The target is a protein annotated as ADP-ribosylation/crystallin J1, possibly a single domain of it. Its site combines a helix bearing an exposed tryptophan with neighboring strands and loops that offer a tyrosine and several charged side chains.

Target sequence: MAGTAFGRLTSPPMTERRTESGTTTLWRPTGPEELALVEASGWTAWPPRLPEQPIFYPVLNEDYAVRIARDWNVPASGSGHVTRFEADTAFLARYPVRRAGGETILELWVPAEELTEFNRHIVGRIEVVREFHAPA

The starting design is a helical minibinder of 80 residues: MSEKQMEEAFKETLKDMVEDLPEEERKKANKILDEEMLDGIAKFLAGLFKYLKNKGFSSTDAFIITAGVADDIIEAIVNL

This is the structural model for those sequences.
Amino acid sequence: MAGTAFGRLTSPPMTERRTESGTTTLWRPTGPEELALVEASGWTAWPPRLPEQPIFYPVLNEDYAVRIARDWNVPASGSGHVTRFEADTAFLARYPVRRAGGETILELWVPAEELTEFNRHIVGRIEVVREFHAPA
Amino acid sequence: MSEKQMEEAFKETLKDMVEDLPEEERKKANKILDEEMLDGIAKFLAGLFKYLKNKGFSSTDAFIITAGVADDIIEAIVNL
């Protein structure tokens, strides 16, 4: 329901850009609370969304994740982290991709009810690749 | 983040989205989105971000949702 009345949900399929391993690289900017839960999972799973959050939003572009972590998470929470992970490309094809400007600013819309299954299609570990902190 | 800082950040986000449009859509958006309209939209987006934060959304999800609304507004404008 969220986003379908207003958005451009018919973006190109995720399968247009494949890795040789059959996985797609995804990023997600995090604040410290979500990051702690990912760490508690053994770096294998994203935590459930709040009841009011119908969609989990990984992004397809590192620079977009950096902007959110640096410019929004740090002021809000004191720190921001950019995580990176791989997921099965064939599985991801079921989810719409949203363009937020140009070809390189893309996010994936994963229904919150499907997040448990999405986590099973993560390949390897969720890794922190960038960190930002408020000045001491 | 101050409310004024949020408004300026969303105004910059709107400008970036317009600049990334294909040329014909960008021209159409620029005819409609003058500085006063950008300021008004940015103020609305900052209010939405704050509302989502007050509902318990992370700053990550509050921004992504609000930026999606920004994109929807631009799409509506280029389709007028």

Nothing here has been assayed; all structures and effects on binding are a model's predictions. Each candidate mutates the working design, the best binder so far, and is compared with it.

Problem: Binder Phe49 rests on target Trp72, Ile64 on target Tyr57 and Ile68, and Ile65 on Tyr57. What happens with methionine in place of Phe49, glutamate in place of Ile64 and leucine in place of Ile65?

Solution: They are expected to hurt badly. Met49 still meets Trp72, but Leu65 only grazes Tyr57, and Glu64 brings negative charge to a hydrophobic patch near target Glu107. Repulsion plausibly contributes.

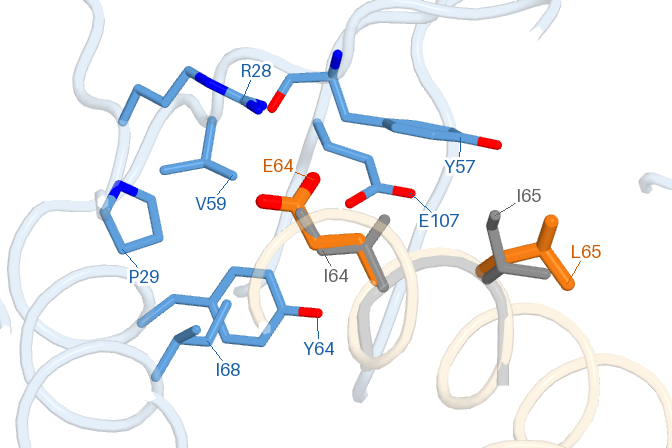
Glutamate and leucine in place of Ile64 and Ile65 near target Tyr57, Ile68 and Glu107, with old side chains gray, new ones orange and target residues blue. Throughout, dashed lines are the polar contacts of just the one model drawn; a bond that most other predictions lack is treated as absent in the text.

Problem: Binder Phe57 touches target Glu52 and Gln53, Phe63 lies against target Tyr64, Ile68 and Trp72, and Glu75 has no lasting contact. What about isoleucine in place of each phenylalanine, with glutamine in place of Glu75?

Solution: A large loss is expected. The binder shifts, Ile63 meeting target Trp72, Asn73 and Ala76, while Ile57 and Gln75 make only glancing contact. The ring at 63 may have held the pose.

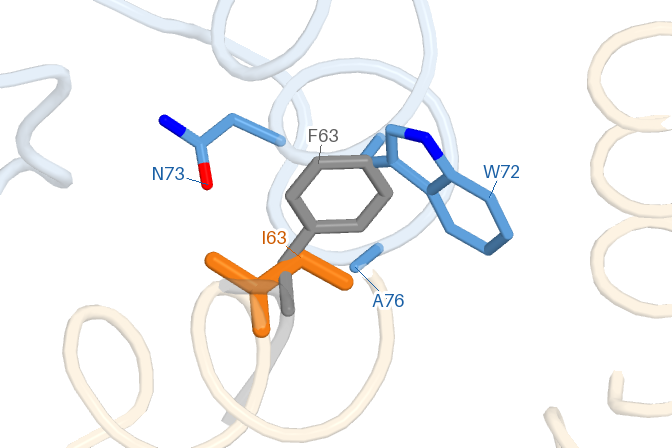
Isoleucine in place of Phe63 near target Trp72, Asn73 and Ala76, with the old binder overlaid on the new pose.

Problem: Binder Asp16 brushes target Arg67, and the backbone of Gly68 hydrogen-bonds to target Arg98. What follows from glutamate in place of Asp16 and glutamine in place of Gly68?

Solution: The pair is expected to help and enters the working design. Glu16 forms a salt bridge with Arg67, while Gln68 lies against target Tyr57 and Trp109 and hydrogen-bonds to Glu107. Longer reach may benefit either position.

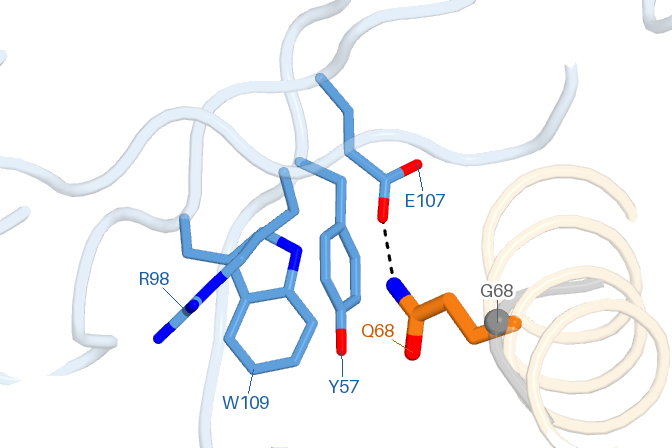
Glutamine in place of Gly68, with target Tyr57, Arg98, Glu107 and Trp109.

Problem: Binder Ile64 and Ile65 both cover target Tyr57, with Ile64 also touching Ile68. How would glutamate in place of Ile64 and tyrosine in place of Ile65 fare?

Solution: This is expected to hurt severely. Tyr65 hardly reaches Tyr57, Glu64 again approaches target Glu107, and binder Gln68 loses its bond to that glutamate. Charge at 64 is suspect, though never tried alone.

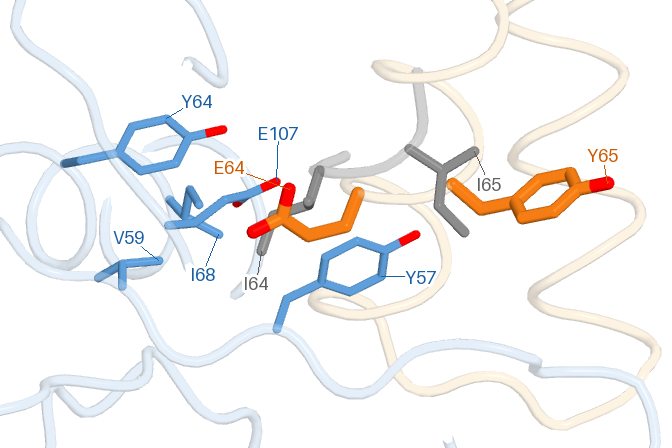
Glutamate and tyrosine in place of Ile64 and Ile65, with target Tyr57, Ile68 and Glu107.

Problem: Binder Asp61 forms salt bridges with target Arg28 and Arg49 and hydrogen-bonds to Gln53. What does glutamine in place of Asp61 do?

Solution: It is expected to hurt. Gln61 hydrogen-bonds to target Arg28 and the Ile55 backbone and touches Tyr57, but a neutral amide apparently cannot replace a carboxylate beside these arginines.

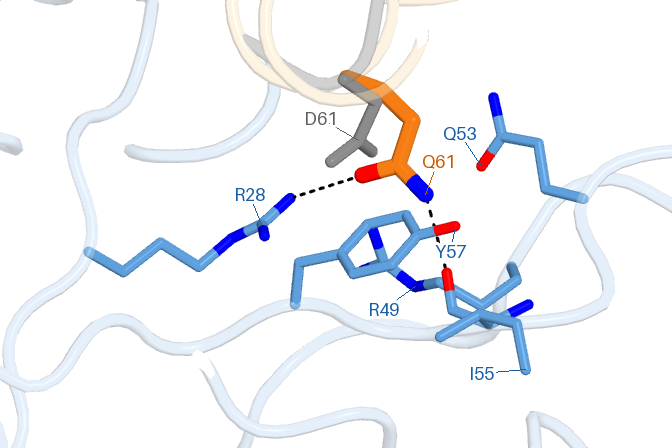
Glutamine in place of Asp61, with target Arg28, Arg49, Gln53 and Ile55.

Problem: Binder Phe10 contacts target Trp72, Asp20 skims Gly102, and Thr60 hydrogen-bonds to target Asn73 and the Pro29 backbone. What about proline in place of Phe10, glutamine in place of Asp20 and alanine in place of Thr60?

Solution: Expect these to hurt greatly. Pro10 still touches Trp72 and Gln20 remains peripheral, but Ala60 lacks the hydrogen-bonding hydroxyl. Proline may also strain the first helix, so the cause is uncertain.

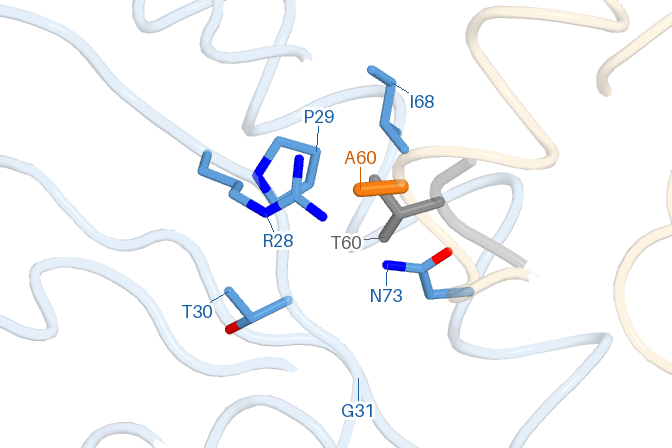
Alanine in place of Thr60, with target Arg28, Pro29 and Asn73.

Problem: Binder Phe49, in the third helix, leans on target Trp72. What comes of tyrosine in place of Phe49?

Solution: The mutation is expected to help and is carried forward. Tyr49 keeps the aromatic contact with Trp72 and shows no new bond, leaving the gain unexplained.

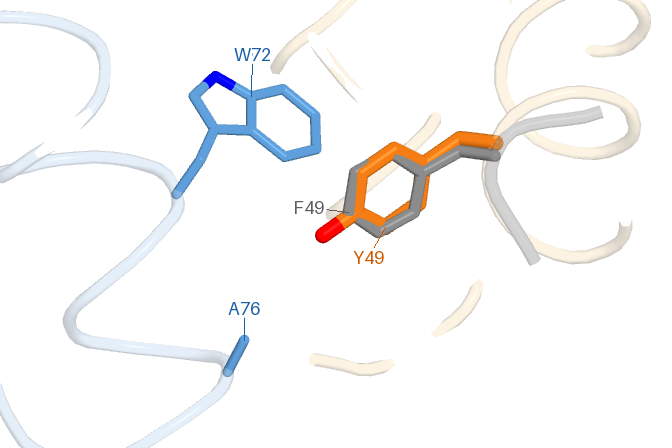
Tyrosine in place of Phe49, with target Trp72 and Ala76.

Problem: Binder Thr60, in the fourth helix, hydrogen-bonds to target Asn73 and the Pro29 backbone. What happens with aspartate in place of Thr60?

Solution: Little change is expected, so threonine stays. Asp60 still bonds to Asn73 and gains a salt bridge with target Arg28, but loses the Pro29 hydrogen bond and sits near target Glu34. These effects may cancel.

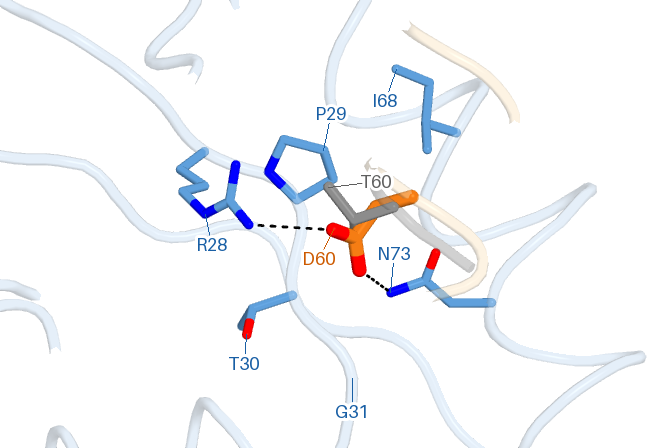
Aspartate in place of Thr60, with target Arg28, Pro29 and Asn73.

Problem: Binder Glu16 pairs with target Arg67, Tyr49 touches Trp72, and binder Asp71 touches Ala100. What about serine in place of Glu16, histidine in place of Tyr49 and asparagine in place of Asp71?

Solution: Together they are expected to hurt. Ser16 loses contact, His49 stays against Trp72, and Asn71 also reaches target Gly101. The smaller, more polar ring or the missing salt bridge could be responsible.

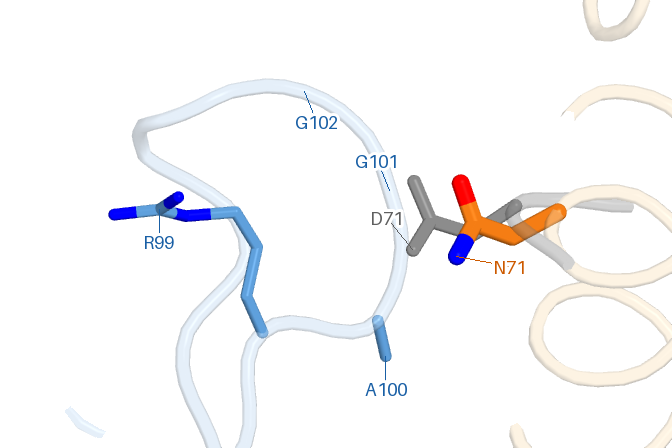
Asparagine in place of Asp71, with target Ala100 and Gly101.

Problem: Binder Glu16 pairs with target Arg67, and Gly56, in a loop, grazes target Leu50. What follows from glutamine in place of Glu16 and leucine in place of Gly56?

Solution: Predicted binding holds about level, and neither is kept. Gln16 leaves Arg67, and Leu56 only skims Leu50. The salt bridge seems dispensable, hinting that Gln68 supplied the earlier gain.

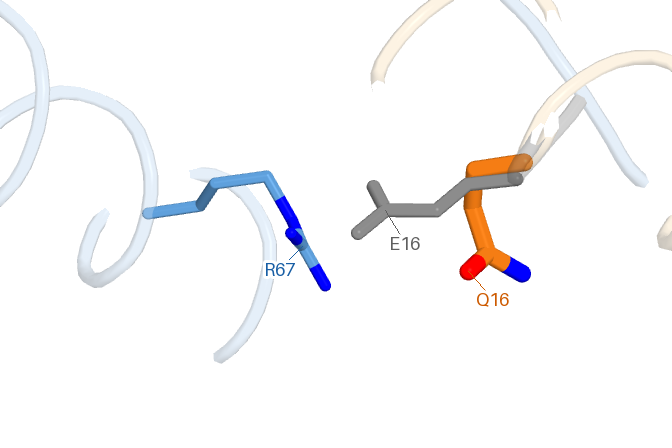
Glutamine in place of Glu16, with target Arg67.

Problem: Binder Thr60 bonds to target Pro29 and Asn73, while Phe63 nestles among target Tyr64, Ile68 and Trp72. How do serine in place of Thr60 and leucine in place of Phe63 fare?

Solution: The combination is expected to hurt. The binder moves, with Leu63 meeting target Trp72, Asn73 and Ala76, and Ser60 bonding to target Glu34 and the Gly31 backbone. A shift again accompanies removal of the ring.

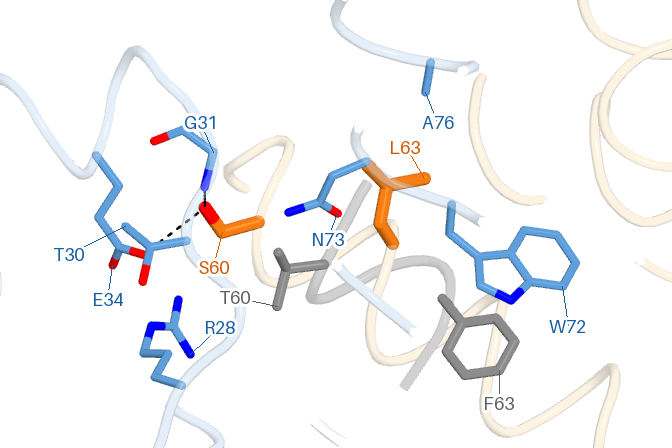
Serine and leucine in place of Thr60 and Phe63, with target Gly31, Glu34, Trp72 and Ala76.

Problem: Binder Met1 lies against target Trp72 and Pro75. What does glutamine in place of Met1 do?

Solution: It is expected to make little difference and is set aside. Gln1 retains only the Pro75 contact, suggesting that the chain's tip contributes little.

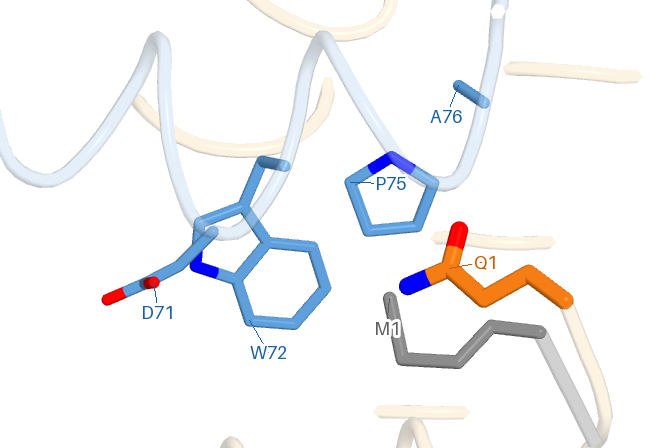
Glutamine in place of Met1, with target Trp72 and Pro75.

Problem: Binder Tyr49 and Phe63 both contact target Trp72, with Phe63 also reaching Tyr64 and Ile68. What about glutamate in place of Tyr49 and leucine in place of Phe63?

Solution: These are expected to hurt heavily. The pose shifts, Glu49 finds no stable partner, and Leu63 meets only target Asn73 and Ala76. Stripping aromatic cover from Trp72 is the likely cost.

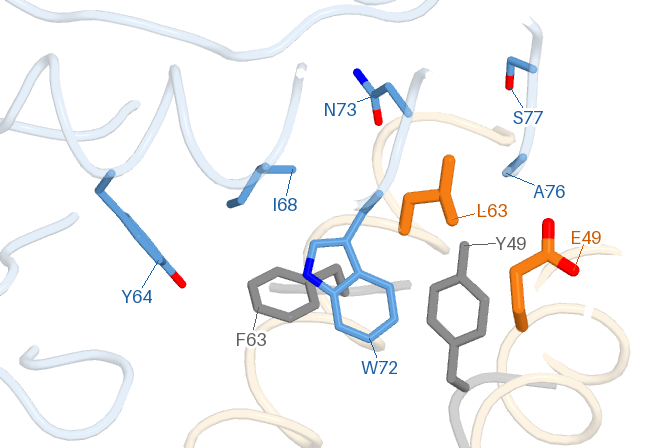
Glutamate and leucine in place of Tyr49 and Phe63, with target Tyr64, Ile68, Trp72 and Ala76.

Problem: Binder Lys53 brushes target Ala76, Thr60 bonds to Pro29 and Asn73, and binder Asp71 touches Ala100. What comes of glutamine in place of Lys53, serine in place of Thr60 and asparagine in place of Asp71?

Solution: They are expected to help, and all join the working design. Gln53 remains marginal, Ser60 preserves threonine's bonds, and Asn71 adds a hydrogen bond to the target's Gly101 backbone. That bond may contribute, but no mutation is isolated. The earlier setbacks with Ser60 and Asn71 probably came from accompanying mutations.

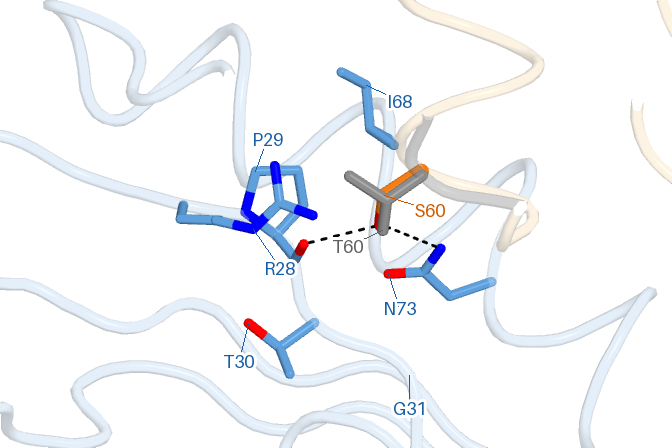
Serine in place of Thr60, with target Pro29 and Asn73.

Problem: Binder Ser60 bonds to target Pro29 and Asn73, and Asp61 to target Arg28, Arg49 and Gln53. What happens with leucine in place of Ser60 and glutamate in place of Asp61?

Solution: The pair is expected to hurt sharply. Leu60 touches target Arg28, Pro29 and Ile68 without hydrogen bonding, while Glu61 keeps Arg28 but loses Arg49 and Gln53. This polar network seems to need short side chains.

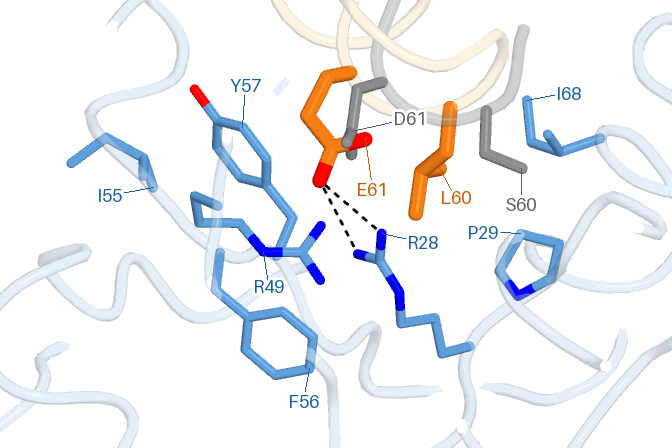
Leucine and glutamate in place of Ser60 and Asp61, with target Arg28, Pro29, Arg49 and Ile68.

Problem: Binder Phe57, in a loop, rests against target Glu52 and Gln53. What does isoleucine in place of Phe57 do alone?

Solution: No real change is expected, and phenylalanine stays. Ile57 touches those residues only lightly, so this ring appears optional. That points toward position 63 in the earlier candidate that lost both rings.

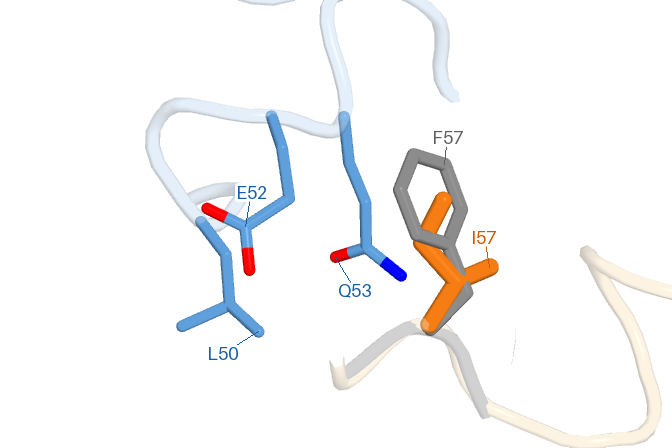
Isoleucine in place of Phe57, with target Leu50, Glu52 and Gln53.

The best design carries Glu16, Tyr49, Gln53, Ser60, Gln68 and Asn71, and is predicted to be far better than the start, with a confidently modelled interface: MSEKQMEEAFKETLKEMVEDLPEEERKKANKILDEEMLDGIAKFLAGLYKYLQNKGFSSSDAFIITAQVANDIIEAIVNL

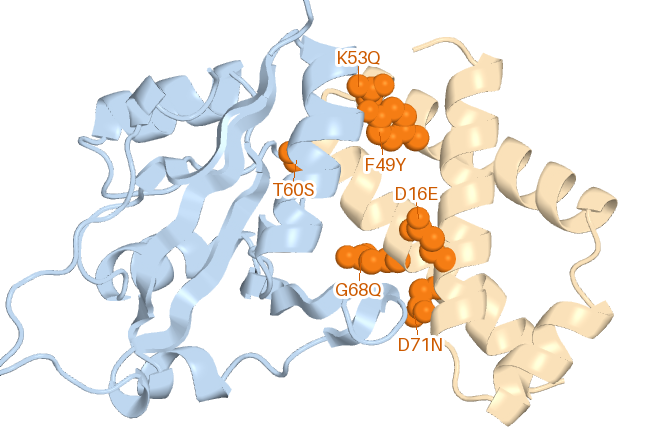
The whole final complex, with the target pale blue, the binder pale orange and side chains that differ from the start as orange spheres.

For this target, the predictions favor aromatic cover around its Trp72: tyrosine at binder position 49 and phenylalanine at 63, whose replacement always accompanied a shifted pose. They favor isoleucines at 64 and 65 over target Tyr57, and glutamine at 68 reaching target Trp109 and Glu107.

The polar side prefers a short hydrogen-bonding residue at binder 60, aspartate at 61 facing target Arg28 and Arg49, and possibly asparagine at 71 beside target Gly101. Binder positions 1, 16, 56 and 57 look more forgiving. On these predictions, avoid neutralizing Asp61 and, with less certainty because the mutations came in groups, avoid negative charge at 49 or 64, nonpolar residues at 60 and proline in the first helix.